# Replacements in an antibody Fv against a Microcystis low-complexity protein

The target is a low-complexity protein from Microcystis: MSSVTRQQLESAINNGLKIGLNGENLQGLDLSGLNLSEFDFSYANLESVNFRGANLSKAILWSVQAAKANFSQANLSGANLGTANLSQCNLSGAILRQASLLGTNLQQADLSSADLRLANLQNTILTDIIYNVQTQWPDGFRFLR

The starting Fv, numbered sequentially along each chain: VH: EVQLVESGGGLIQPGGSLRLSCAASGLTISTSIMHWVRQAPGKGLEWVSVLFGSGRTYYADSVKGRFTISRNNSKNTLYLQMNSLRAEDTAIYYCARNDYPYFDSWGQGTLVTVSS VL: DIQMTQSPSSVSASVGDRVTITCRASQGIFYALAWYQQKPGKAPQLLIYAASTLHSGVPPRFSGSGSGTDFTLTITSLQPEDFASYYCQQLFPDFGFTFGGGTKVEIK

The two are predicted to dock like this:
């Protein structure tokens, strides 16, 4: 169970504090709508976390375990998601402009209407993703299998 | 410019205790991902322990129950308390920072020798 | 625990040779792998992270490849300063951070 609550995190945000969340267990928390810009979540357990509509611009999400997390409509512009597990995530409508997805697992993720322009998709695992005509890919992107 | 300086190594008998220190500058221990890694003379690297910015800790099986990683945020210093020392704990002990995506800063190490 | 099996344990080589070092994880780690170089009496230095990305300042003769369980470090034209020990490390969030056993590259 998480030792951090939404209320504690809101308090830190309201006081302008960027508390240490790397390695934390935040599984299942509702963090929707929060301003988490530039927060460091490296190696955190984010499984099934609700980030709907959150501002995660420039957040560090390196090697997070975020299977089944909800990032719908989240701002992930410039975020670093390198080597993260985002399998089965809802990324529908998410803004991922300039994000790094280096080696990120997006297997079975929903990328419908996501904005991935200028994202780094080197070695990104895209098997069985959901996407639609509104999904915006980086220039030169091609599916490789 | 990040600097990590280990101290507290020395010669100790089996069963003894020792506390290693790692003084940091150019980084903030309280929000950093900090590790101890050891290397027995002439041998390979062995990961020992991590302390996350969240305060969570993890240990290699070989040291669980005997070693404790901790920090003093006001002194910006990382510690490794080593209890019930054994001959196989003889090694150079490094502190290292993992500032995504890798161990980007290492100290020069401090030698711990456990012998009768 | 994710075990990292590194081979060979040593290699004798000449300047200009191509050297290949392999690392195998006991379970899948995707791309969560780094390579380090260690010279005698010194702390390790990062060469490659995320399996294939060169750290800033690392010469392009070093390259990394692989994913999942099987990884390779290649030195395409060995230089005198490359005679050192090399280690892989998994950084998968199982919180084991396990190193391979190392490979000593020696002058032939």
């Amino acid at each position: 169970m998480s030792s951090v609550t939404r209320q504690q995190l809101e308090s830190a945000i309201n006081n302008g504090l960027k508390i240490g969340l790397n390695g934390e267990n935040l599984q299942g928390l509702d963090l929707s709508g929060l301003n988490l810009s530039e927060f460091d979540f490296s190696y955190a357990n984010l499984e099934s976390v609700n980030f709907r509509g959150a501002n995660l611009s420039k957040a560090i999400l390196w090697s997070v375990q975020a299977a089944k997390a909800n990032f719908s409509q989240a701002n992930l512009s410039g975020a670093n998601l390198g080597t993260a597990n985002l399998s089965q995530c809802n990324l529908s409508g998410a803004i991922l402009r300039q994000a790094s997805l280096l080696g990120t697992n997006l297997q079975q993720a929903d990328l419908s209407s996501a904005d991935l322009r200028l994202a780094n998709l080197q070695n990104t695992i895209l098997t069985d993703i959901i996407y639609n005509v509104q999904t915006q890919w980086p220039d030169g992107f091609r599916f490789l299998r | 410019e990040v600097q990590l300086v280990e101290s507290g190594g020395g010669l100790i008998q089996p069963g003894g205790s020792l506390r290693l220190s790692c003084a940091a500058s150019g980084l903030t221990i309280s929000t950093s991902i900090m590790h101890w890694v050891r290397q027995a003379p002439g041998k390979g690297l062995e990961w020992v322990s991590v302390l996350f910015g969240s305060g969570r800790t993890y240990y290699a099986d070989s040291v669980k129950g005997r070693f404790t990683i901790s920090r003093n945020n006001s002194k910006n210093t990382l510690y490794l308390q080593m209890n019930s020392l054994r001959a196989e704990d003889t090694a150079i002990y490094y502190c290292a920072r993992n500032d995504y995506p890798y161990f980007d800063s290492w100290g020069q190490g401090t030698l711990v020798t456990v012998s009768s | 625990d994710i075990q990292m099996t590194q081979s060979p344990s040593s290699v004798s080589a000449s300047v200009g040779d191509r050297v290949t070092i392999t690392c195998r994880a006991s379970q899948g780690i995707f791309y969560a792998l780094a390579w380090y170089q260690q010279k005698p009496g010194k702390a390790p230095q990062l060469l490659i992270y995320a399996a294939s990305t060169l750290h800033s300042g690392v010469p392009p003769r070093f390259s990394g490849s692989g994913s999942g369980t099987d990884f390779t470090l290649t030195i395409t034209s060995l230089q005198p300063e490359d005679f050192a020990s090399y280690y892989c490390q998994q950084l998968f969030p199982d919180f084991g951070f396990t190193f391979g056993g190392g490979t000593k590259v020696e002058i032939k």

All structures and binding effects here are computed, not measured.

## VL F to S at position 95

VL F95, in CDR-L3, only grazes target Y43. Serine is predicted to diminish binding, so the starting design remains the reference. VL S95 makes no lasting target contact, which suggests that even a peripheral ring near Y43 contributes.

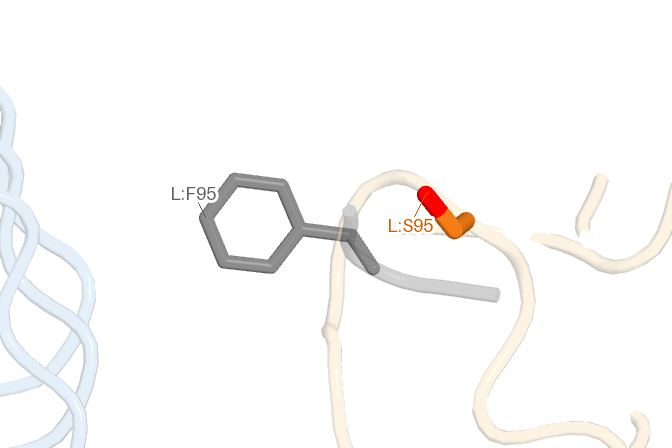
VL F to S at position 95, with the old binder overlaid on the new pose (old side chain gray, new orange; target residues, blue elsewhere, are too distant to draw). Throughout, dashed lines are the polar contacts of just the one model drawn; the discussion ignores those that don't recur across predictions.

## VH S to F at position 54

VH S54, in CDR-H2, hydrogen-bonds to the backbone of target N22 and rests against E24. The replacement is predicted to diminish binding sharply and is dropped. The mutant cannot be placed reliably on the target; a bulky ring may not fit where the backbones meet.

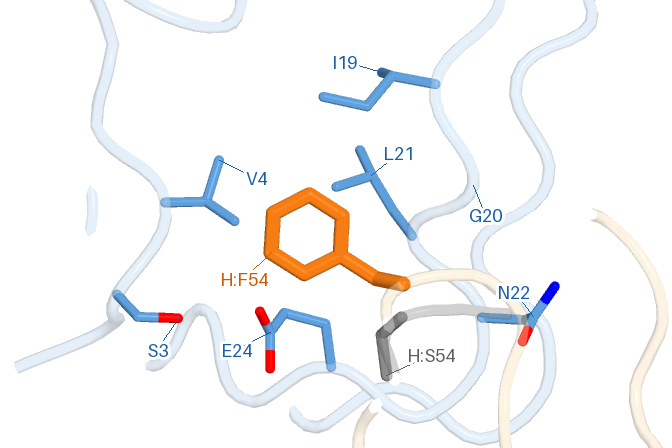
VH F54 in place of serine, with target G20, N22, E24 and their neighbors.

## VH F to H at position 52

VH F52, also in CDR-H2, lies across target N22, G23 and Y43. Predicted binding diminishes greatly with histidine, and the reference stands. The modelled pose is too uncertain to assign contacts, but a smaller, polar ring plausibly covers this patch less well.

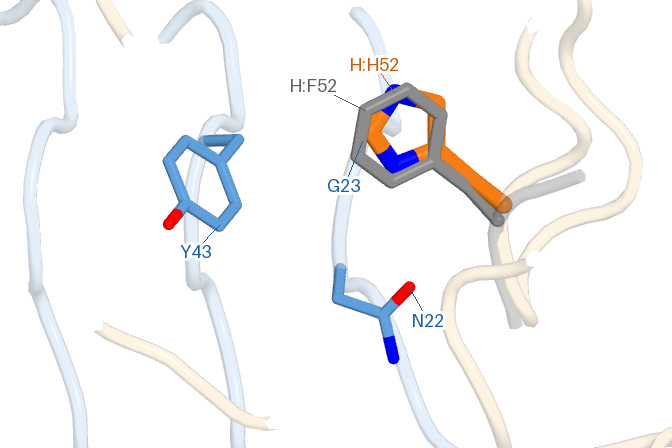
VH H52 in place of phenylalanine, with target N22, G23 and Y43.

## VH Y to H at position 100

In CDR-H3, VH Y100 contacts target I60, W62 and N80. Histidine is predicted to boost binding, and this mutant becomes the reference. VH H100 stays against I60 and W62 but gives up N80. The shorter ring may fit more easily, though the contacts alone do not explain the gain.

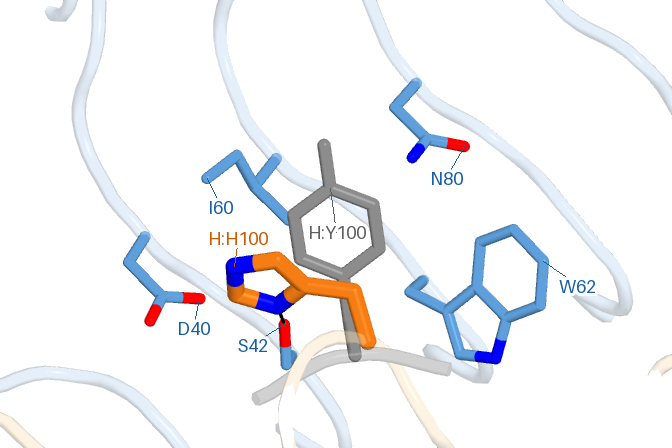
VH H100 in place of tyrosine, with target D40, S42, I60, W62 and N80.

## VH I to V at position 33 and VL L to F at position 91

VH I33, in CDR-H1, sits against target N22 and Y43, while VL L91, in CDR-L3, brushes target Y43 and S63. Together the replacements are predicted to diminish binding severely, and neither is kept.

VH V33 retains N22 but loses Y43, VL F91 makes the same faint contacts as leucine, and VH N98 settles against Y43. Lost packing at VH 33 or crowding at VL 91 could be responsible.

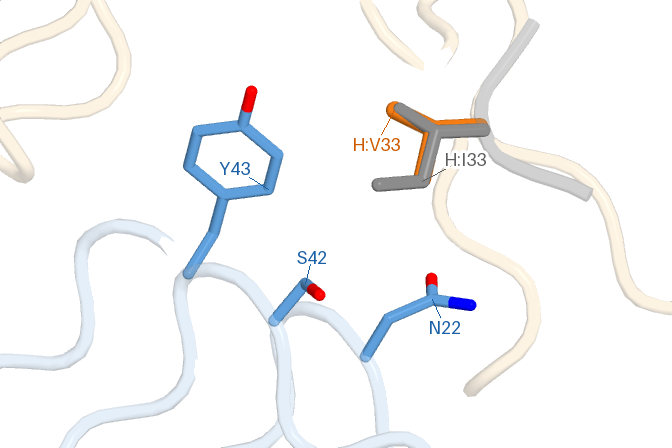
VH V33 in place of isoleucine, with target N22, S42 and Y43.

## VH I to V at position 29 and VH P to G at position 101

VH I29, in CDR-H1, has no persistent target contact, and VH P101, in CDR-H3, leans on target W62. The pair is predicted to boost binding, so both enter the reference.

VH V29 stays off the target, and VH G101 only skims Y43 and W62. Glycine may let the loop relax, or valine may improve internal packing; this mutant cannot separate the two.

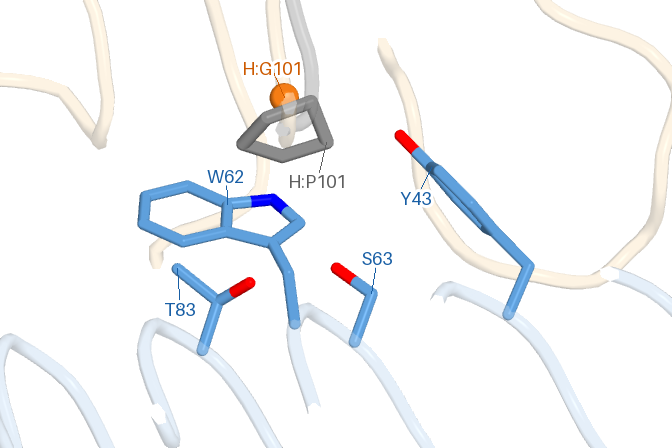
VH G101 in place of proline, with target Y43, W62, S63 and T83.

## VH D to R at position 99

VH D99 lies in CDR-H3 without steadily touching the target. Reversing its charge is predicted to diminish binding, and aspartate stays. VH R99 just reaches target I60, while VH H100 gains a hydrogen bond to target N80 but loses its packing and backbone hydrogen bond with W62. The cost probably comes from disturbing this neighbor.

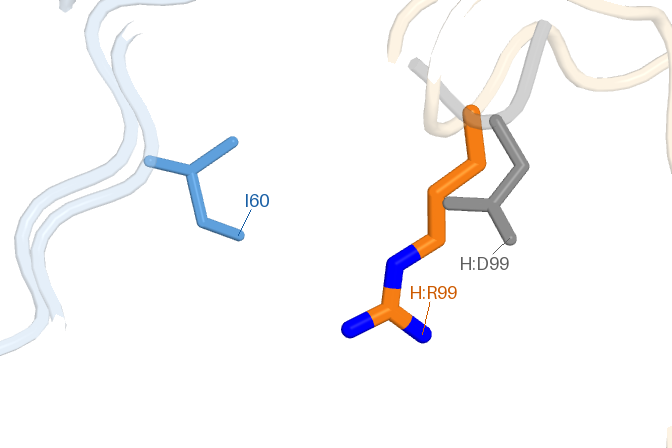
VH R99 in place of aspartate, with target I60.

## VH S to R at position 54

In the current reference, VH S54 hydrogen-bonds to the backbones of target G20 and N22 and touches L21 and E24. With arginine, predicted binding diminishes, so serine is retained.

VH R54 lies along target V4, G20 and E24 without those hydrogen bonds. VH R56 trades packing against target E24 for a hydrogen bond to the G23 backbone, VL F30 gains target N105, and VL F95 loses target Y43. The new contacts apparently cannot make up for serine's bonds.

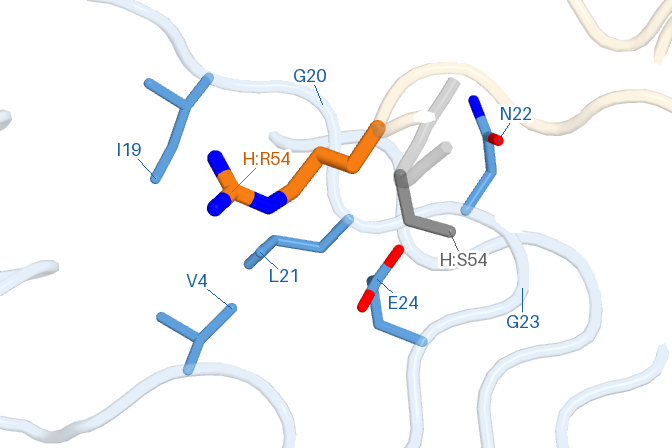
VH R54 in place of serine, with target V4, G20, N22, E24 and their neighbors.

## VH H to T at position 100 and VH G to I at position 101

VH H100 contacts target I60 and W62, with a backbone hydrogen bond to W62; VH G101 lightly touches target Y43 and W62. This double replacement is predicted to diminish binding steeply and is discarded.

VH T100 makes backbone hydrogen bonds to Y43 and W62, and both new residues press against W62, but the I60 contact disappears. VH S54 loses its bond to target G20, while VH R56 gains one to the target M1 backbone and VL F30 meets target N105. Losing the ring, filling the space beside it, or both may outweigh these additions.

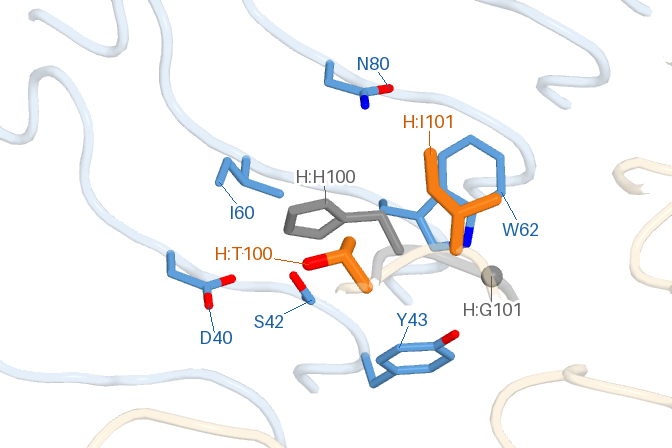
VH T100 and I101 in place of histidine and glycine, with target Y43, I60, W62 and their neighbors.

## VL S to G at position 52

VL S52, in CDR-L2, hydrogen-bonds to target N123. Glycine leaves predicted binding essentially unchanged, and the reference keeps serine. The N123 bond disappears, while VH H100 gains one to target N80. The lost bond may be worth little, or the new one may offset it.

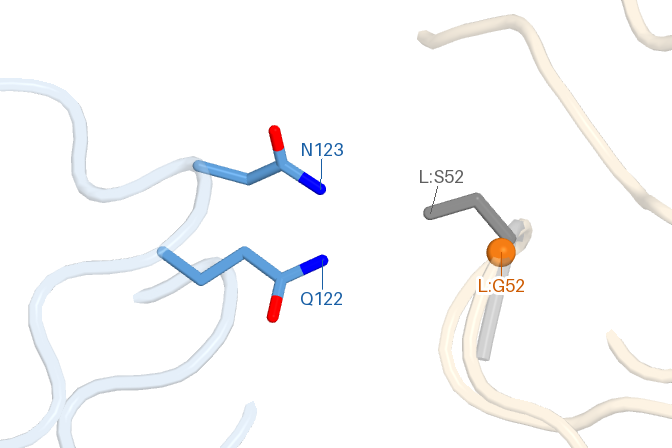
VL G52 in place of serine, with target Q122 and N123.

## VL F to Y at position 92

VL F92, in CDR-L3, has no regular contact with the target. Adding a hydroxyl is predicted to boost binding, making this mutant the reference. VL Y92 only brushes target Q65, but the VL L91 backbone now hydrogen-bonds to target Y43, and VH S54 loses its bond to target G20. The benefit may be indirect, through a shift of CDR-L3.

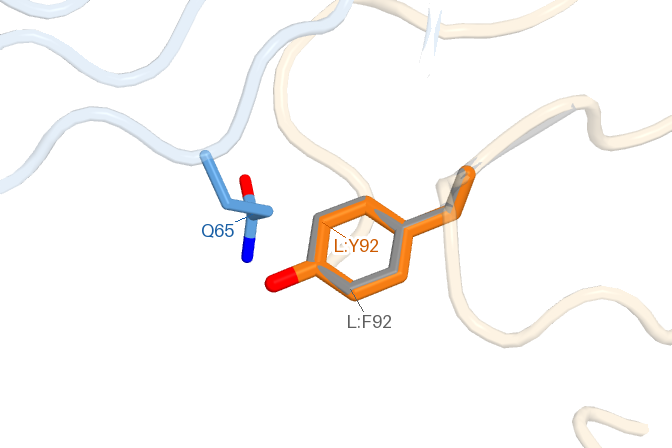
VL Y92 in place of phenylalanine, with target Q65.

## VH G to P at position 101 and VL Y to Q at position 31

VH G101 skims target Y43 and W62, while VL Y31, in CDR-L1, covers target G103, N123 and I125. The combination is predicted to diminish binding greatly, leaving the reference as it is.

VH P101 rests on W62 again, and VL Q31 makes only glancing contact with target T83, G103 and N123. Target Y43 loses its hydrogen bond with VL L91 and its packing with VL F95. Both the missing aromatic face and the stiffer loop are plausible causes.

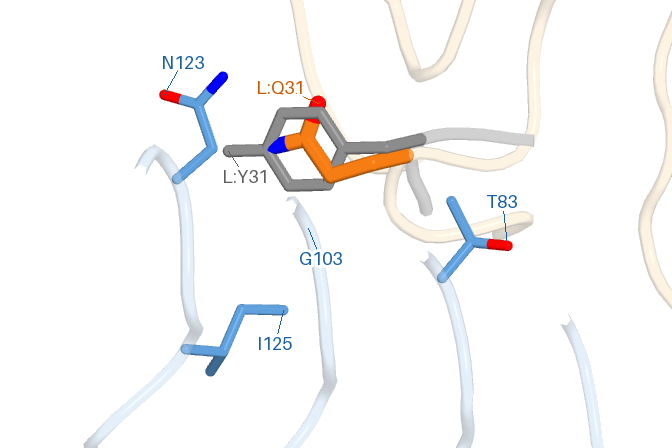
VL Q31 in place of tyrosine, with target T83, G103, N123 and I125.

## VH S to Q at position 54

VH S54 now hydrogen-bonds to the target N22 backbone and touches E24. Glutamine is predicted to diminish binding and is not carried forward.

VH Q54 bonds to the target G20 backbone instead, lying against G20 and E24. VH R56 again swaps E24 packing for a bond to target G23, and VL L91 and F95 lose their hold on target Y43. Polarity alone seems insufficient here; serine's short reach probably matters too.

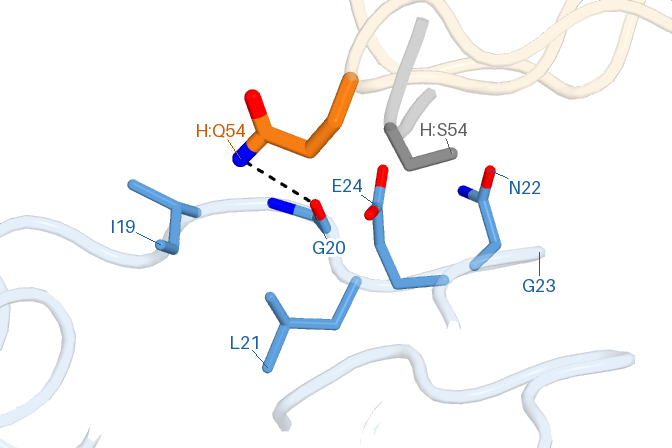
VH Q54 in place of serine, with target residues I19 through E24.

## VH G to F at position 101

VH G101 makes only light contact with target Y43 and W62. A phenylalanine here is predicted to diminish binding, so glycine remains.

VH F101 lies against target W62 and N80. VH H100 gains hydrogen bonds to target D40 and Y43 but stops packing against W62, and VL L91 loses its bond to Y43. The added ring appears to displace more useful contacts.

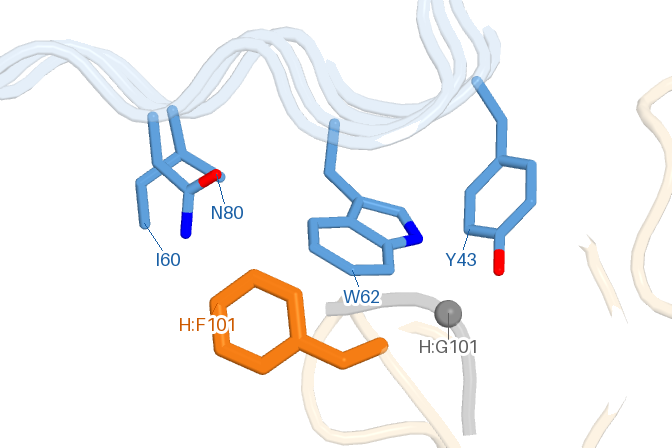
VH F101 in place of glycine, with target Y43, I60, W62 and N80.

## The final design and what the target favors

The best design overall is the last reference: VH: EVQLVESGGGLIQPGGSLRLSCAASGLTVSTSIMHWVRQAPGKGLEWVSVLFGSGRTYYADSVKGRFTISRNNSKNTLYLQMNSLRAEDTAIYYCARNDHGYFDSWGQGTLVTVSS VL: DIQMTQSPSSVSASVGDRVTITCRASQGIFYALAWYQQKPGKAPQLLIYAASTLHSGVPPRFSGSGSGTDFTLTITSLQPEDFASYYCQQLYPDFGFTFGGGTKVEIK

It carries VH I to V at position 29, VH Y to H at position 100, VH P to G at position 101 and VL F to Y at position 92. Together these are predicted to boost binding greatly over the start, with a confidently modelled interface.

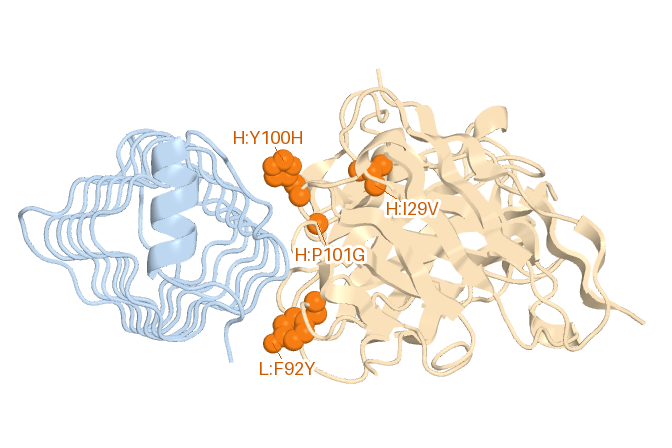
The final complex, with the target pale blue, the binder pale orange and side chains that differ from the start as orange spheres.

Around target N22 to E24, the predictions favor a close fit: backbone hydrogen bonds from VH T31 and G53, a nonpolar ring at VH 52 and a small serine at VH 54, which outperforms phenylalanine, arginine and glutamine. VH R56 adds a salt bridge to E24, though no mutant tests it.

At target Y43, they favor hydrophobic side chains at VH I33 and F52 and VL F95 and F97, with hydrogen bonds from VH N98 and the VL L91 backbone. Tyrosine is preferred at nearby VL 92. At target I60 and W62, they favor a compact histidine at VH 100 between aspartate and glycine, with VL Y49 also against W62. The aromatic VL F30 and Y31 cover the patch around target I125, whereas the VL S52 hydrogen bond looks dispensable.

The predictions argue against bulk at VH 54 or 101, arginine at VH 99, and polar substitutes for the rings at VH 52 and VL 95. They tend to disfavor new contacts made at the expense of those with target N22, Y43 or W62.